Target: ArsR-family transcription regulator from Lactobacillaceae

Target sequence: MENEMDHEMIVKRLAELMPPTDELSRITAIFKALGDPTRARIIYALAVSKLSVGELATGLALTQSNVSHQLTVLKQLKLVVGTRNGRNVHYQLADKHIISIFQQVAAHAEEADN

Starting antibody Fv, with VH and VL each numbered sequentially: VH: DVQLQESGPSLVKPSQTLSLTCSVTGDSITLFQWSWIRKFPGNRLEYMGFVNALGTPSYNPSLKSRISITRDTSKNQYYLDLNSVTTEDTATYYCANGIMEYWGQGTLVTVSA VL: DIVLTQSPATLSVTPGNSVSLSCRASQSVGQLVHWYQQKSHESPRLLIKYVKFLDSGIPSRFSGSGSGTDFTLSINSVETEDFGMYFCQQVFQRHSTFGGGTKLEIK

Co-folded model of the target and the binder:
Amino acid sequence: MENEMDHEMIVKRLAELMPPTDELSRITAIFKALGDPTRARIIYALAVSKLSVGELATGLALTQSNVSHQLTVLKQLKLVVGTRNGRNVHYQLADKHIISIFQQVAAHAEEADN
Amino acid sequence: DVQLQESGPSLVKPSQTLSLTCSVTGDSITLFQWSWIRKFPGNRLEYMGFVNALGTPSYNPSLKSRISITRDTSKNQYYLDLNSVTTEDTATYYCANGIMEYWGQGTLVTVSA
Amino acid sequence: DIVLTQSPATLSVTPGNSVSLSCRASQSVGQLVHWYQQKSHESPRLLIKYVKFLDSGIPSRFSGSGSGTDFTLSINSVETEDFGMYFCQQVFQRHSTFGGGTKLEIK
Repeated sequence: MENEMDHEMIVKRLAELMPPTDELSRITAIFKALGDPTRARIIYALAVSKLSVGELATGLALTQSNVSHQLTVLKQLKLVVGTRNGRNVHYQLADKHIISIFQQVAAHAEEADN
Repeated sequence: DVQLQESGPSLVKPSQTLSLTCSVTGDSITLFQWSWIRKFPGNRLEYMGFVNALGTPSYNPSLKSRISITRDTSKNQYYLDLNSVTTEDTATYYCANGIMEYWGQGTLVTVSA
Repeated sequence: DIVLTQSPATLSVTPGNSVSLSCRASQSVGQLVHWYQQKSHESPRLLIKYVKFLDSGIPSRFSGSGSGTDFTLSINSVETEDFGMYFCQQVFQRHSTFGGGTKLEIK
């Protein structure tokens, strides 16, 4: 009797706590994008300075077409912004939140090794 | 474009702390990495360390017990503190952006009794 | 630490001639090398990023090549304004290192 009332309240509470489906979809799309090693390396490089496709490609030992594709994915998720400077577009992170995520995950991984 | 300027004392006594400020104009320091470099007499350059986009520093291991790099995003400045200096710390000190494309003009700091 | 050895230590050249400056790394750094010029009483000036990308405003007479451990800065038809110190830098490590420099001077 008490367990059935508690169970029904818990189930109702969980439904109220869930973010809207479209918000959750946006969140998971960002995590999926961040789970890619190439995109992660691009994010770390852009946390240092504004960089062009050519600079990223050379610095990360990637083709320019691969880097350009990855930046398109990141830009669609609003994780990077591009600014034209003459003939080149220079990219930067949209904000510091994304690098904070990687920092927290790295800290967690170090704790697990102990 | 981005401009950097070092400021601080030109003369520091041995065992004291050398403290320098880098003032940045033309862009916000908040989303990027910022560096300190020094040039010794005899033209040797040494990378000292950086502060990253989250305000987390990373230091050259040769300096790690004596160096502190911090920032103040509200002033758009970042700082170098070098403790327990000796005459071997006499150098021209530069601040620079993350890929060292933009450098300050440099400030000579002499460590002398 | 990765040691960068620059040679020659001093290079004397008559304006109008071309020169090449060498930078050799103690281990592979891929293409993660930059080149700087420093004239007397001035700050270092970034010339070339990632082996071959000229920084904004750098004359096209400067060029770079190399990969792995061997890197070259070339100046085609040296001008009088080019005399000074040249440094290579590896950016493979988190805390980079610089070469000892090559002094380019008038012959």

All structures and binding outcomes described here were computed, and none was measured experimentally.

## Mutant 1: VH Q33W

VH Q33W was predicted to be severely damaging relative to the starting design, which served as the first template. In CDR-H1, Q33 had rested against target V48, a helix residue, and the two backbones had shared a hydrogen bond. With tryptophan, the complex could not be modelled reliably. A backbone bond needs no particular side chain, but a neighbouring indole may have disturbed the close approach it requires. The template was kept.

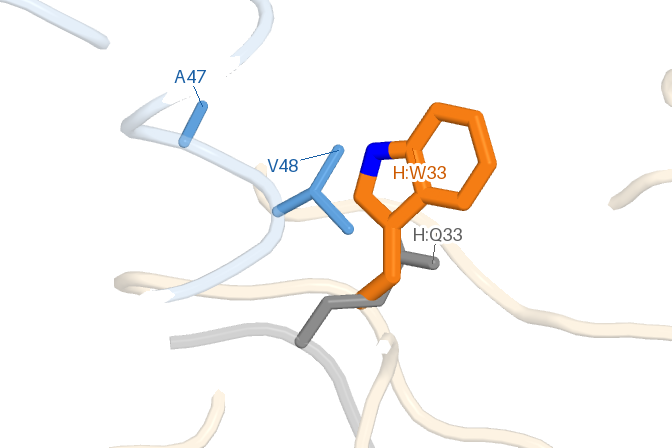
VH Q33W near target A47 and V48, with the old side chain in gray, the new one in orange and target residues in blue. Throughout, dashed lines are the polar contacts of just the one model drawn; some don't hold up in repeat predictions, and the text doesn't count them.

## Mutant 2: VH I99L

The modelled interaction got weaker with VH I99L. The original isoleucine, in CDR-H3, had lain against S49 in a target loop, whereas the leucine mutant had no dependable binding geometry. The two residues are equal in size and similarly hydrophobic, so the position of the branch may have mattered for fit. I99 was retained.

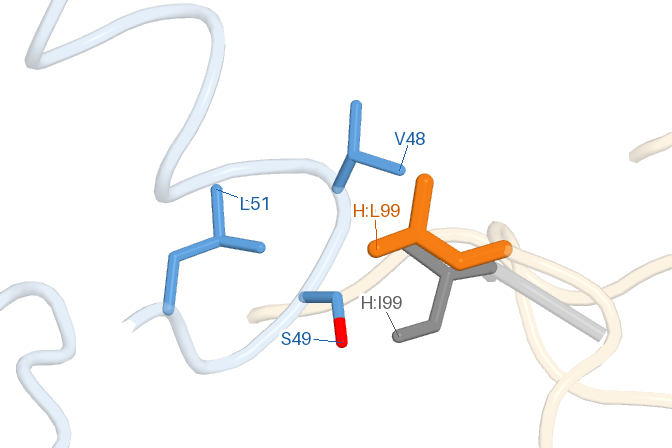
VH I99L beside target V48, S49 and L51.

## Mutant 3: VH Q33V

By the model, VH Q33V was much less likely to bind than the template. No convincing arrangement emerged to replace the packing and backbone hydrogen bond between Q33 and target V48. Valine is smaller than glutamine, so excess bulk could not be the whole explanation at this position. Glutamine's flexible shape or polar amide may have been important, and it stayed in place.

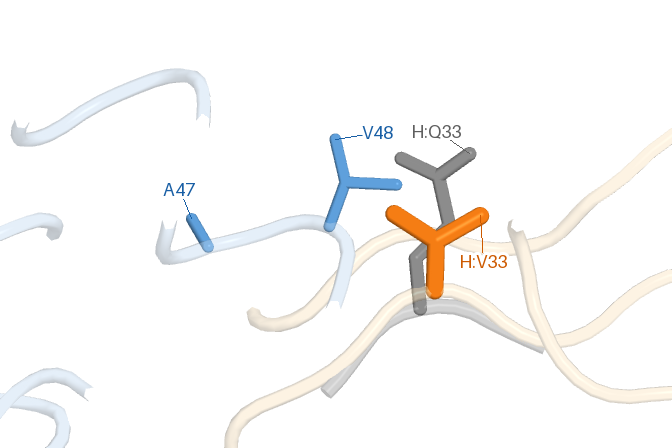
VH Q33V next to target A47 and V48.

## Mutant 4: VH G98Q

VH G98Q came out far behind in the prediction and was discarded. G98, in CDR-H3, had only grazed target V48, and the placement of the antibody became uncertain once glutamine was introduced. Glycine takes up little room and permits backbone angles that other residues disfavor. Either property could have made it valuable despite so little contact.

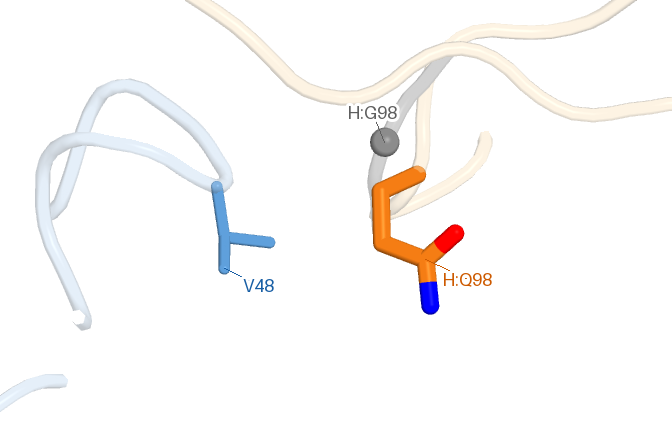
VH G98Q and the nearby target residue V48.

## Mutant 5: VL F53L

VL F53L was predicted to be neutral. In CDR-L2, phenylalanine had covered target G54 and T58, both on one helix. Leucine kept the contact with T58 and touched E55 in place of G54. An aliphatic side chain therefore seemed an adequate substitute for the ring on this surface, but it offered no clear gain, and F53 remained in the template.

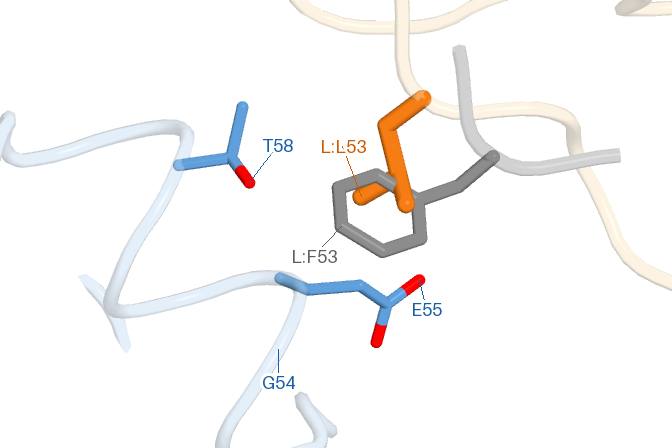
VL F53L alongside target G54, E55 and T58.

## Mutant 6: VH L31N

The prediction for VH L31N was deleterious. L31, in CDR-H1, had leaned on target D95 and K96, where a loop leads into a helix, and the asparagine mutant could not be positioned with confidence. Although both target residues are charged, their side-chain carbons also present a nonpolar surface. A short, polar amide probably covered that surface less well. The substitution was not adopted.

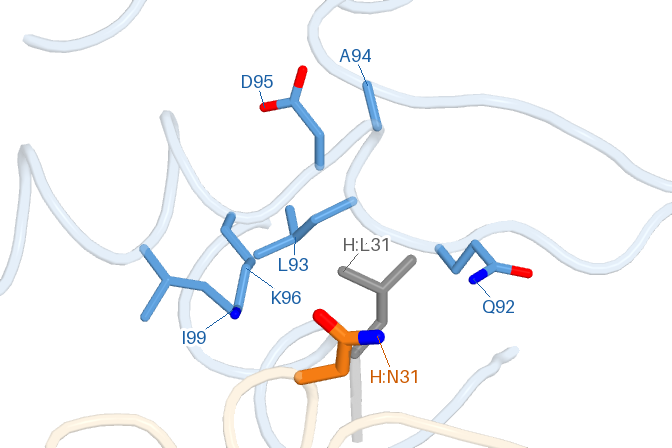
VH L31N near the target stretch from Q92 to K96, and target I99.

## Mutant 7: VH Q33L

With VH Q33L, the modelled interaction got much weaker. Leucine is close to glutamine in size and might seem a natural partner for target V48, yet no reliable complex was obtained to show either the earlier packing or the backbone bond. Matching one hydrophobic residue with another was apparently insufficient here. The template was unchanged.

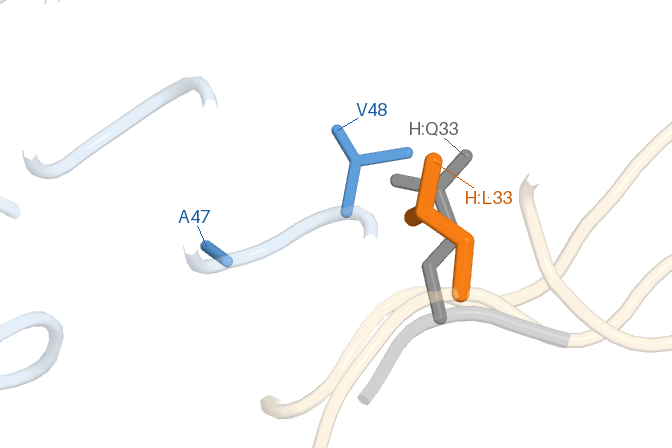
VH Q33L shown with target A47 and V48.

## Mutant 8: VH Q33Y

VH Q33Y was less likely to bind, by the model, and was also set aside. The loss was smaller than with tryptophan, valine or leucine, but the docking was again too uncertain to confirm the contacts Q33 had made with target V48. Tyrosine's hydroxyl may have partly replaced the polarity of the amide, although no modelled contact established this.

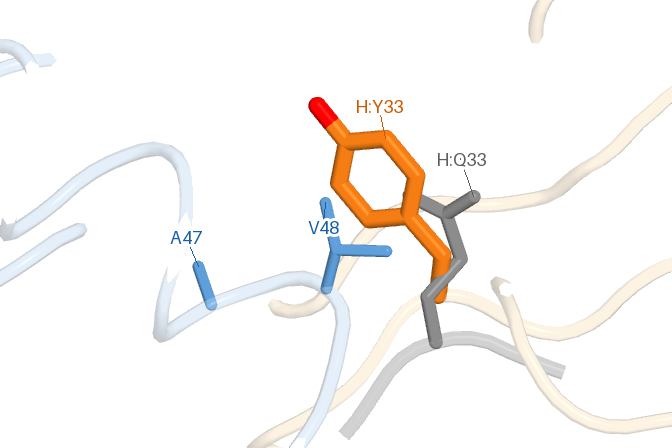
VH Q33Y in the vicinity of target A47 and V48.

## Mutant 9: VL Y50D

VL Y50D was predicted to be strongly deleterious. Y50, in CDR-L2, had lain along the target helix against E55, T58 and G59, while the aspartate mutant yielded no trustworthy complex. The substitution removed a nonpolar packing surface and would have placed a negative charge near target E55, which already formed a salt bridge with framework residue VL K49. Both effects plausibly contributed, and tyrosine was kept.

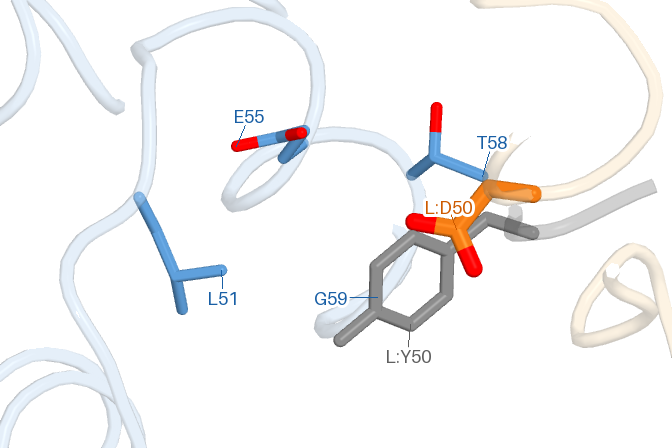
VL Y50D facing target L51, E55, T58 and G59.

## Mutant 10: VL Y50R

VL Y50R came out behind the template in the prediction, though by less than the aspartate mutant. Arginine could in principle have paired with target E55, but no well-defined binding mode replaced the tyrosine's contacts with E55, T58 and G59. Since charges of both signs were unfavorable, this position seemed better suited to uncharged packing. Arginine was not carried forward.

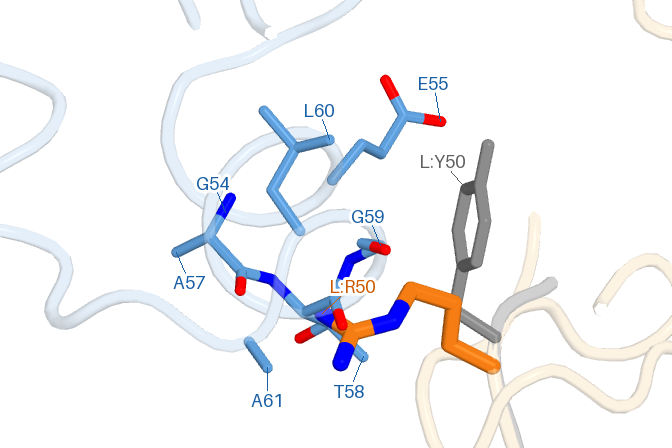
VL Y50R, overlaid on the earlier design's pose, with target G54, E55 and A57 to A61.

## Mutant 11: VH S28D

VH S28D was predicted to be advantageous and became the new template. Neither serine nor aspartate at this CDR-H1 position touched the target consistently, so direct contacts did not explain the result. Elsewhere, VL F53 gained a contact with target E55, and framework residue VH R71 no longer lay close to the like-charged target K96. A small shift in the loop or in the overall docking may have eased that repulsion.

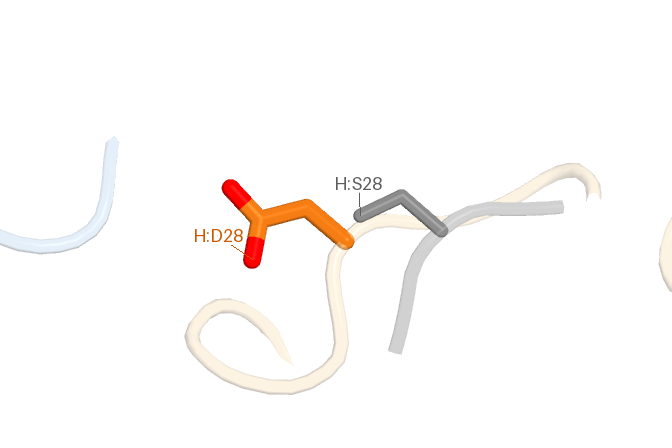
VH S28D, with no target residue near enough to be drawn.

## Mutant 12: VH F32V

On the S28D template, VH F32V made the modelled interaction weaker. F32, in CDR-H1, had spanned target V48, S49 and K50 and reached Q92 on a strand. Valine still touched V48 and S49 but lost K50 and Q92, suggesting that it was too short to bridge these separate parts of the target. Phenylalanine was retained.

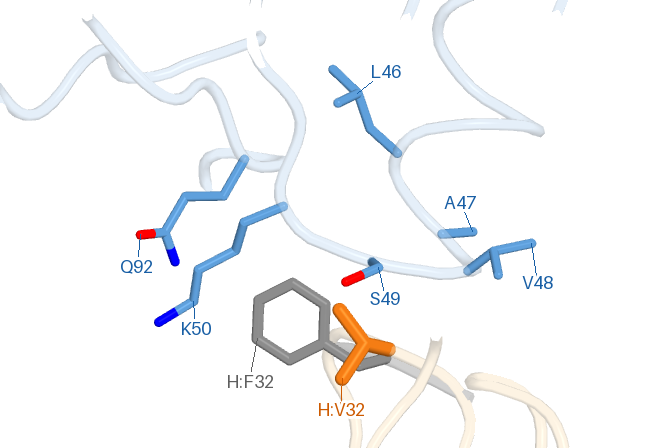
VH F32V among target L46 to K50 and Q92.

## Mutant 13: VH F32L

VH F32L was predicted to be damaging and left the template unchanged. Leucine kept only the contact with target S49, giving up V48, K50 and Q92. Although larger than valine, it did not restore the coverage of phenylalanine. Together, the two mutants suggested that the site favored a broad, flat ring over hydrophobicity alone.

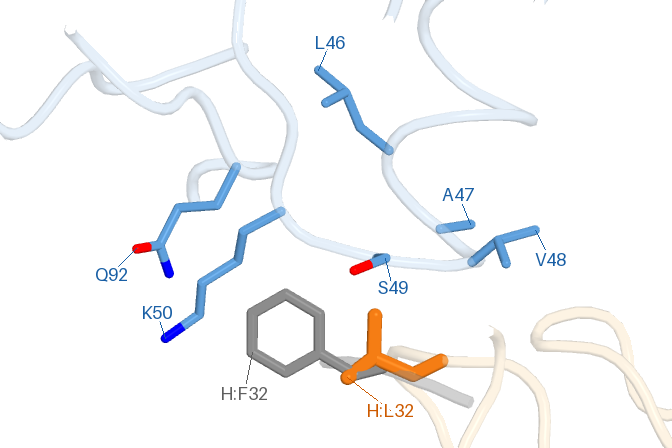
VH F32L surrounded by target L46 to K50 and Q92.

## Mutant 14: VH L31M

By the model, VH L31M was more likely to bind than the S28D template. Methionine preserved leucine's contacts with target D95 and K96 and also reached L93 on the adjoining strand. Its longer, unbranched side chain probably extended the nonpolar packing, consistent with the predicted loss for the short, polar asparagine. The template became VH S28D+L31M.

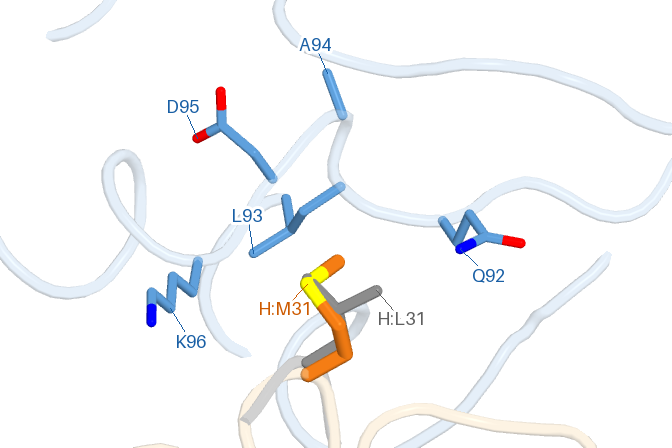
VH L31M against target Q92, L93, A94, D95 and K96.

## Mutant 15: VL Y50L

VL Y50L came out ahead of the VH S28D+L31M template in the prediction and was adopted. Leucine kept tyrosine's contacts with target E55 and T58 but no longer reached G59, so broader coverage did not account for the gain. A compact, nonpolar side chain may simply have fitted the helix better. This agreed with the poor predictions for aspartate and arginine, although those were made on the earlier template.

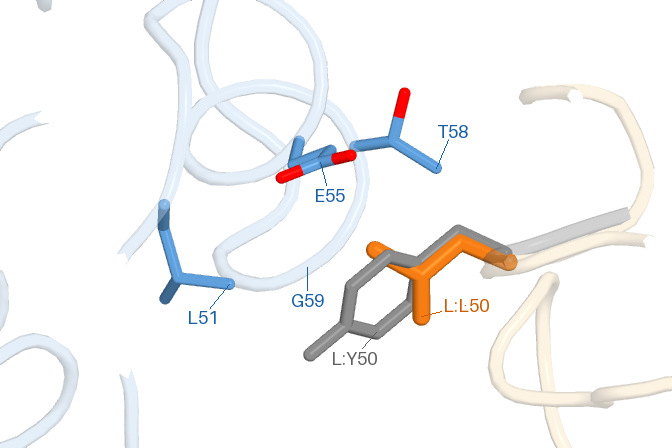
VL Y50L adjacent to target L51, E55, T58 and G59.

## Final design and target preferences

The best design combined VH S28D+L31M with VL Y50L. It was predicted to be far more likely to bind than the starting design, and its interface was modelled with moderate confidence.

Final sequence: VH: DVQLQESGPSLVKPSQTLSLTCSVTGDDITMFQWSWIRKFPGNRLEYMGFVNALGTPSYNPSLKSRISITRDTSKNQYYLDLNSVTTEDTATYYCANGIMEYWGQGTLVTVSA VL: DIVLTQSPATLSVTPGNSVSLSCRASQSVGQLVHWYQQKSHESPRLLIKLVKFLDSGIPSRFSGSGSGTDFTLSINSVETEDFGMYFCQQVFQRHSTFGGGTKLEIK

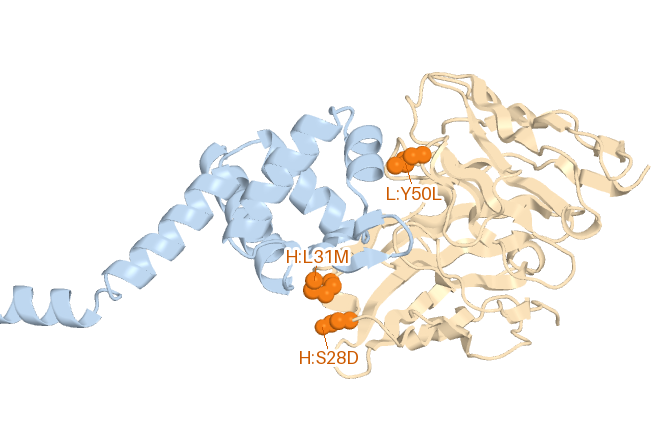
The final complex, with the target in pale blue, the antibody in pale orange and the side chains that differ from the start as orange spheres.

The predictions favored a close fit around target A47 to K50. This relied on an aromatic ring at VH F32, glutamine at VH Q33, whose backbone bonded to both A47 and V48 in the final model, and glycine and isoleucine at VH G98 and I99. Nearby, a long, flexible, nonpolar residue at VH M31 suited target L93, D95 and K96, and aspartate was favored at VH position 28, apparently through an indirect effect. On the target helix bearing E55 and T58, the model preferred leucine at VL position 50 and accepted phenylalanine or leucine at VL position 53.

Other modelled contacts were never tested by substitution. These included the salt bridges from VH D27 to target K50 and from VL K49 to target E55, and the packing of VH T30 on target K96, VH L54 on target I99, S100 and Q103, and VL Q31 and L32 on target T58 and G59.

The predictions argued against hydrophobic or aromatic replacements for VH Q33, added bulk at VH G98, altered branching at VH I99, smaller aliphatic residues at VH F32, a short polar residue at VH position 31, and either charge at VL position 50.